Client: The target is an HMA domain-containing protein from Thermosphaera aggregans, possibly just one domain of it: MLIGLSFKLLKLKVRSKGCASCTLTAVRHLLKIPGVKGVRAVGDYLIVVMDPSVDHNRVLNNEELNLYYRVVHWEVVEEAPHGFKLSNG

The starting design is a 68-residue minibinder: SIEEIVEELKSRGMPDEVIEIIVMIYNVLLEEGLLSKIEELEFYWNGSEEMKKLLEEAFKILKKHIAQ

Folding the sequences together gives this model.
């Protein structure tokens, strides 16, 4: 077993519930979850950077996230340092 | 290429933690076909201010290489 990753990602594909400009509010509440370190918004995705020990369900069940967005798809992304997806198929 | 980005980050003395985050995010963008949306990329960080500044610089480098 290699030393574990410093972080893991939770990839969230979301649909706005009618407030397209509410991303910052939702992001600020996600950042209050213990172990969540950063959030990246791009297109209709929110990419959550968190400690590997964080239960991703704490993010998925966050009241404020669900107030503003419907999560239509999610995936946890875990990569070991030796598993970087660099230029290979 | 991500290899060029990693080499530049290392040459700038970026911590492995920063490089790890950049590589992971690049891979997500690549897999989801979102590289063309890099200019829409907003990143929020609640860790130390030092780490925040390093990540901001690293994302500038990432954006530059993707735009090339």

Where do they meet?

Consultant: The binder's short strand pairs with the target strand around V39. Its second helix lies across target F7, L9, K11 and I47, while binder I25, L41, F43 and F59 gather around target R40. All structures and outcomes here are computed rather than measured, with each change judged by how a structure prediction model rates the interface. Each round starts from the baseline, the best design so far.

Client: What does M24H do in the binder's second helix?

Consultant: M24H underperforms in silico and is dropped. The methionine rests against target K8 and L9, whereas with histidine the binder cannot be placed reliably. A flexible, nonpolar chain probably suits this spot better than a polar ring.

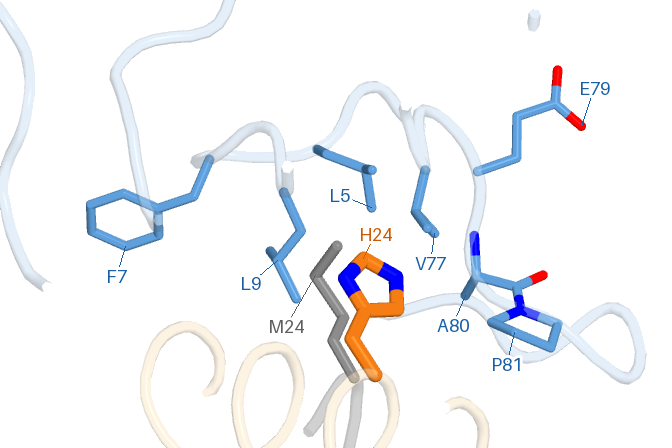
Binder M24H near target F7, L9 and V77, with the old side chain gray, the new one orange and target residues blue. Each close-up shows one of several predicted models, with close polar atoms joined by dashes; the discussion ignores those that don't recur across predictions.

Client: And Y44A, in the binder's strand?

Consultant: Y44A leaves predicted affinity about level, so the baseline stands. The ring's contacts with target L24 and V27 disappear, but the backbone hydrogen bond to target V39 survives. That suggests the strand pairing matters more here than the side chain.

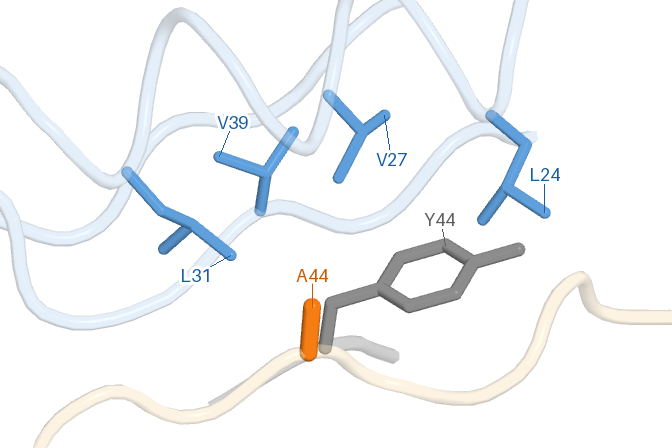
Binder Y44A beside target L24, V27 and V39.

Client: What about E42K in that strand, with N46V in the following loop?

Consultant: E42K with N46V ties with the baseline, and neither is kept. Binder K42 gains a backbone hydrogen bond to target A41. Valine retains the backbone pairing with target K37 but cannot make asparagine's hydrogen bonds to the backbone of target L31 and V36. Gain and loss may cancel, though this round cannot separate them.

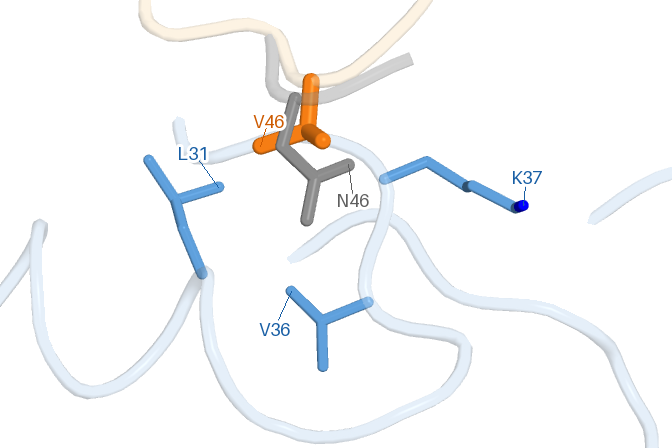
Binder N46V with target L31, V36 and K37.

Client: How does Y44H fare?

Consultant: Predicted binding is essentially unchanged with Y44H, and tyrosine stays. Histidine keeps the contact with target V27 and the backbone bond to target V39, losing target L24. As with alanine, the position appears tolerant.

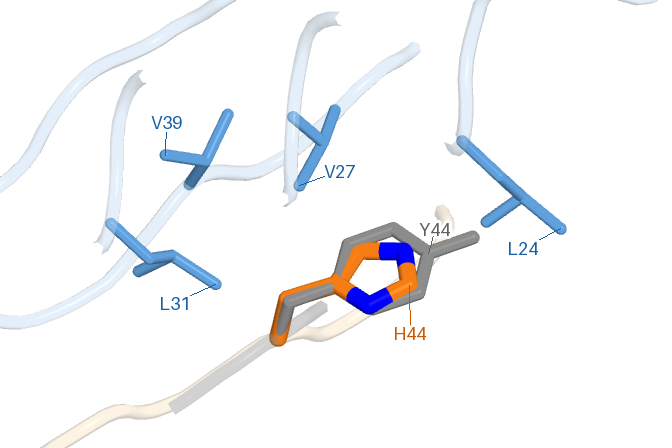
Binder Y44H beside target L24, V27 and V39.

Client: What comes of G47Q, in the loop after the strand?

Consultant: G47Q is equivalent by the score and is not adopted. Either residue only grazes target K37. Elsewhere, binder E17 gains a salt bridge to that lysine and binder E20 loses its hydrogen bond to target S6, with no evident net benefit.

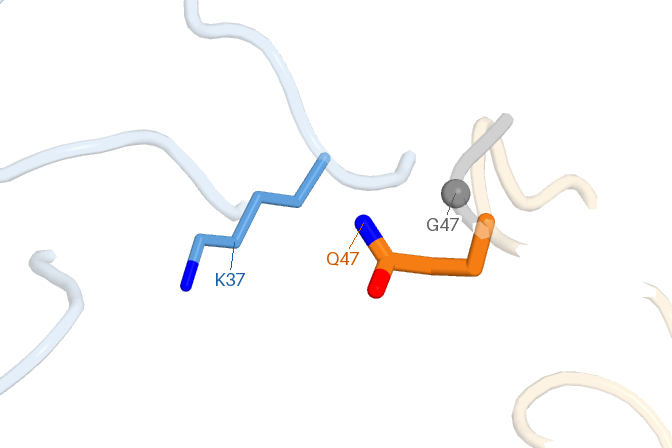
Binder G47Q next to target K37.

Client: And F59I, in the fourth helix?

Consultant: F59I makes a poorer predicted binder, so phenylalanine remains. Its ring lies against target R40, and the isoleucine variant has no dependable docked arrangement. A flat aromatic face is a good partner for arginine, and a shorter, branched chain may be unable to substitute.

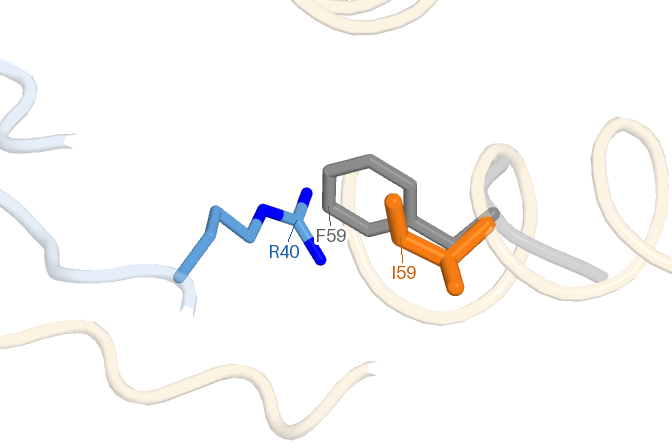
Binder F59I next to target R40.

Client: What happens with E32P in the second helix and L34F in the third?

Consultant: Predicted affinity is lower for E32P with L34F, and both are discarded. Binder E32 forms a salt bridge with target K11 and a hydrogen bond with target Y45, while binder L34 touches target V42 and Y45. The variant's placement is uncertain. Proline removes the charge and may disturb the helix, and phenylalanine may crowd its neighbors, so either could be responsible.

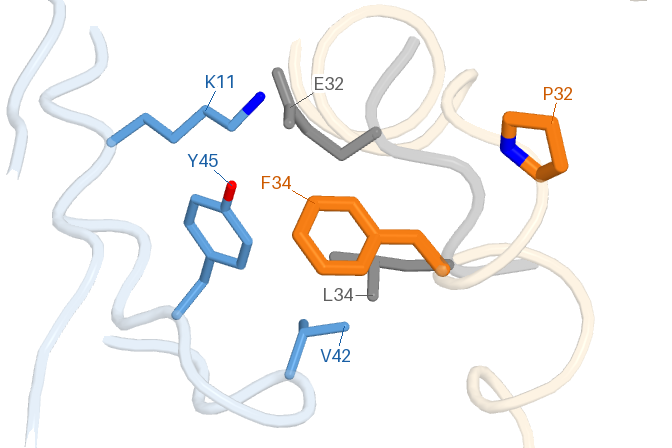
Binder E32P and L34F with target K11, V42 and Y45.

Client: How about I2V in the first helix, with I38L in the third?

Consultant: I2V with I38L outperforms the starting design in silico and becomes the baseline. Neither isoleucine has a consistent target contact. Now binder V2 meets target P81, and the backbones of binder L38 and L41 hydrogen-bond to target R40, although L41 gives up its packing there. These modest changes of shape may let the helices settle more favorably, but the credit belongs to the pair.

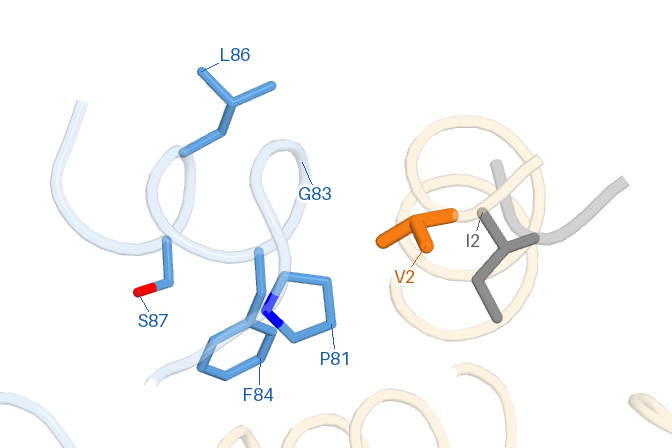
Binder I2V near target P81, G83 and F84.

Client: What does E39W do in the third helix?

Consultant: E39W is inferior by the score and is set aside. Glutamate only brushes target R40, and tryptophan finds no lasting partner. Binder E42 gains a backbone bond to target A41 and packing around target R40 increases, but binder V2 loses target P81, and binder V6 and I19 lose target F84. Those distant losses may outweigh the gains.

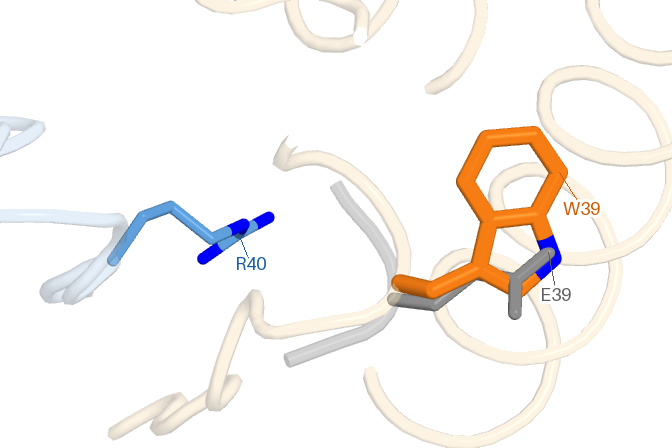
Binder E39W near target R40.

Client: And E3D, in the first helix?

Consultant: E3D makes no clear difference to predicted affinity, so glutamate stays. Binder E3 touches target G83, while the shorter aspartate just skims target F84. Binder V2 also loses target P81, which suggests that this contact alone is not decisive.

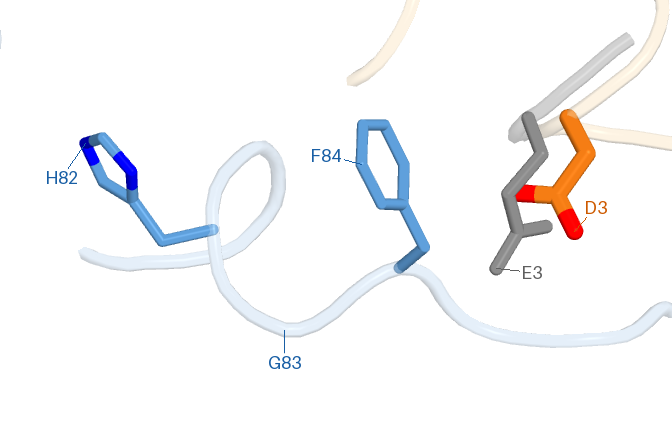
Binder E3D with target H82, G83 and F84.

Client: What about E42G, in the strand?

Consultant: Predicted binding is stronger with E42G, which joins the baseline. Glutamate hardly engages target V39 and R40, whereas glycine pairs its backbone with target A41. That bond also appears in the E42K and E39W rounds without an overall gain, so it is unlikely to be the whole explanation. Shedding the side chain may also let the strand fit with less strain.

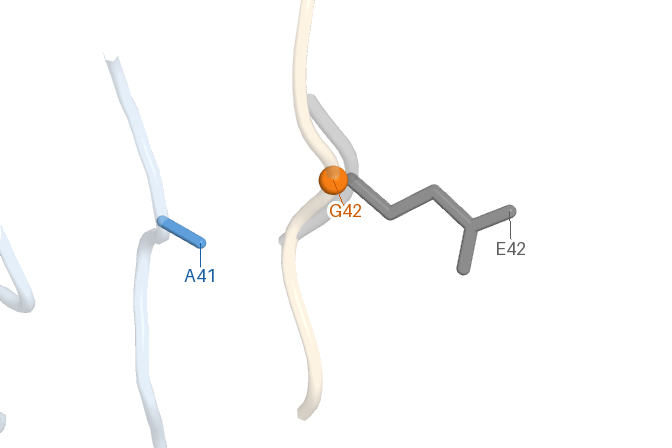
Binder E42G beside target A41.

Client: How does V23A fare in the second helix?

Consultant: V23A gives a better predicted binder and is carried forward. Valine touches target P81 and F84. Alanine keeps only F84, while binder K37 gains a contact with target G43. A smaller side chain may let this target loop sit more comfortably, though the contacts alone do not establish why.

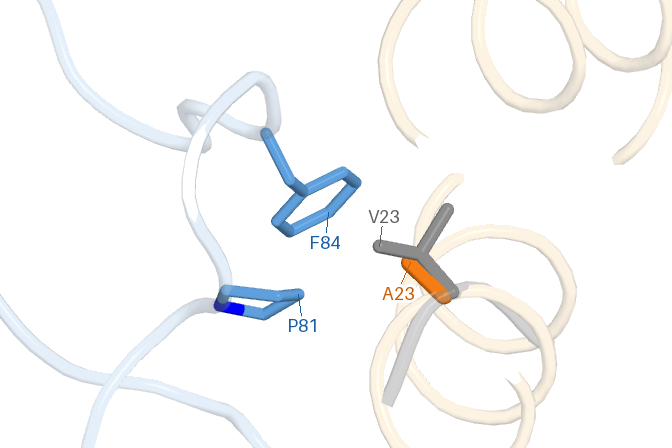
Binder V23A with target P81 and F84.

Client: And F43L, in the strand?

Consultant: F43L lowers predicted affinity, so the baseline holds. Phenylalanine contacts target V39 and R40, but leucine reaches only R40. Binder I25 also loses that arginine, although binder W45 gains target V49. The larger ring may help organize the packing around the arginine.

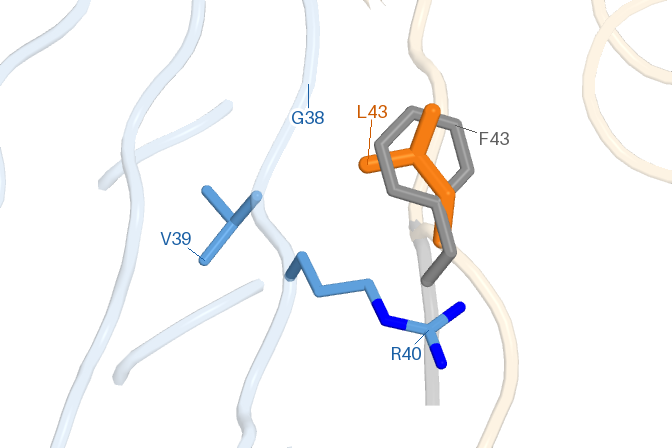
Binder F43L beside target G38, V39 and R40.

Client: What comes of I25F, in the second helix?

Consultant: I25F underperforms in silico and is not kept. The ring retains isoleucine's contacts with target R40 and I47 and adds target L9 and V49. However, neighboring binder M24 trades target L5 and V77 for F7. The added bulk seems to displace the methionine, so a residue can touch more of the target while the design suffers.

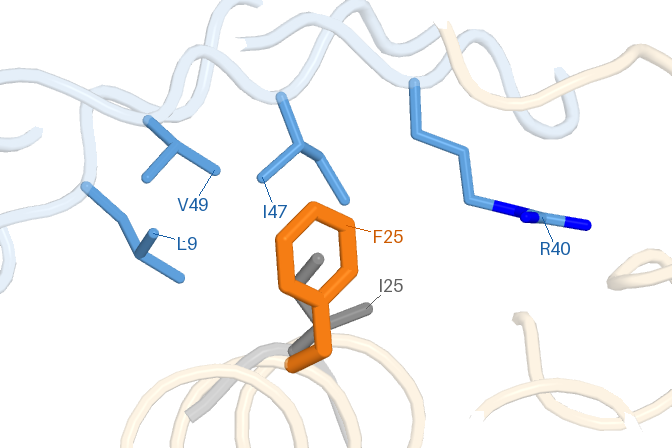
Binder I25F among target L9, R40, I47 and V49.

Client: What does F59I do on the current baseline?

Consultant: Predicted binding is far weaker with F59I, and it is dropped again. Isoleucine scarcely reaches target R40, binder I25 loses that arginine too, and binder G42 loses its backbone bond to target A41. The ring appears to support the surrounding interface as well as making its own contact.

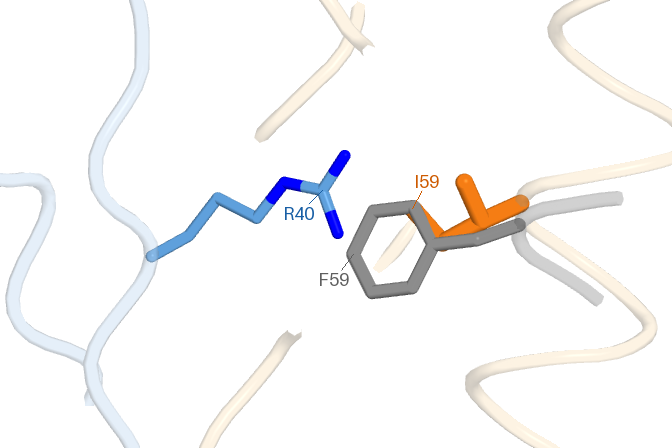
Binder F59I with target R40.

Client: And M24L together with F59I?

Consultant: M24L with F59I is far inferior by the score, so neither is retained. The new leucine keeps methionine's contacts with target L5 and L9 but exchanges target V77 for P81. Binder I59 again makes only marginal contact with target R40. Since F59I alone causes a large drop, this says little about leucine except that it does not rescue the design.

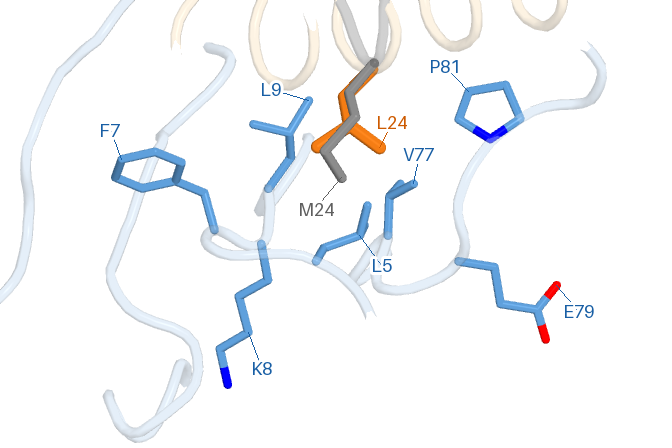
Binder M24L near target L5, L9, V77 and P81.

Client: How about E20D, in the second helix?

Consultant: E20D yields a poorer predicted binder, and glutamate stays. Binder E20 lies against target L5, S6, F84 and L86 and hydrogen-bonds to S6, including its backbone. Aspartate gives these up for a contact with target F7. The charge is the same, so reach is the likely difference.

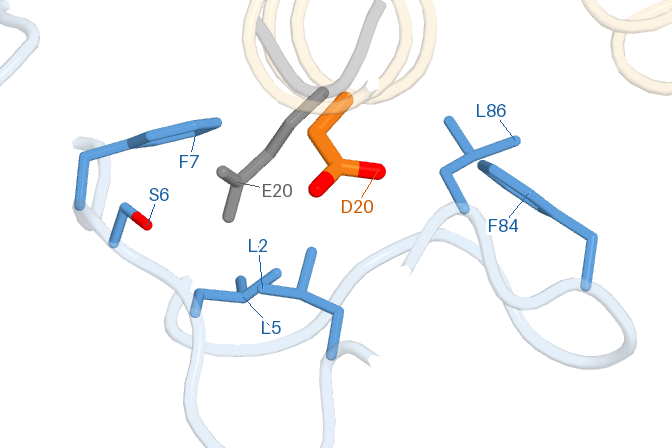
Binder E20D among target L5, S6, F7, F84 and L86.

Client: What does L41S do, in the loop before the strand?

Consultant: With L41S, predicted affinity is higher, and the change is kept. Leucine touches target A41 and hydrogen-bonds to target R40 through its backbone. Serine hydrogen-bonds to R40 and touches target V42. A small hydroxyl group plausibly suits the arginine's charged tip better than a bulky hydrocarbon. The gain comes even though binder E20 loses a hydrogen bond to target S6 and binder K63 now sits near the like-charged R40.

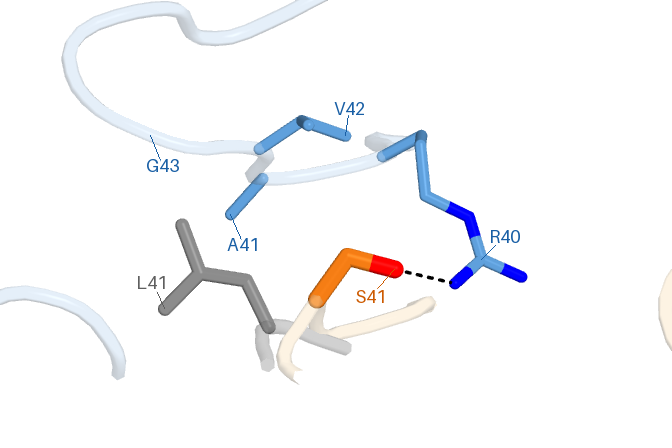
Binder L41S beside target R40, A41 and V42.

Client: Which design is best overall?

Consultant: The one carrying I2V, V23A, I38L, L41S and E42G, which has a confidently modelled interface and far stronger predicted binding than the start: SVEEIVEELKSRGMPDEVIEIIAMIYNVLLEEGLLSKLEESGFYWNGSEEMKKLLEEAFKILKKHIAQ

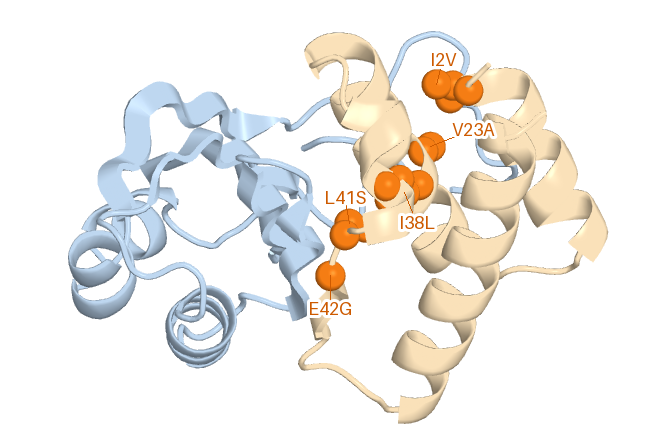
The whole final complex, with the target pale blue, the binder pale orange and side chains that differ from the start as orange spheres.

Client: So what does this target want from a binder?

Consultant: The predictions favor a close-fitting surround for target R40: aromatic rings at binder 43 and 59, isoleucine at 25 and a small hydrogen-bonding residue at 41. Binder L38 joins them, though its benefit is seen only together with V2. They also favor backbone pairing with target K37, V39 and A41, with glycine at binder 42 and some freedom of side chain at 44 and 47.

Along the binder's second helix, they favor glutamate's reach at 20 for target S6, a small residue at 23 against target F84, and methionine over histidine at 24 for the nonpolar patch around target L9. Binder E32 and L34 are best left facing target K11, V42 and Y45, though they are only tested as a pair.

They disfavor replacing the rings at binder 43 and especially 59 with branched chains, shortening the acid at 20, and adding aromatic bulk at 25 or 39.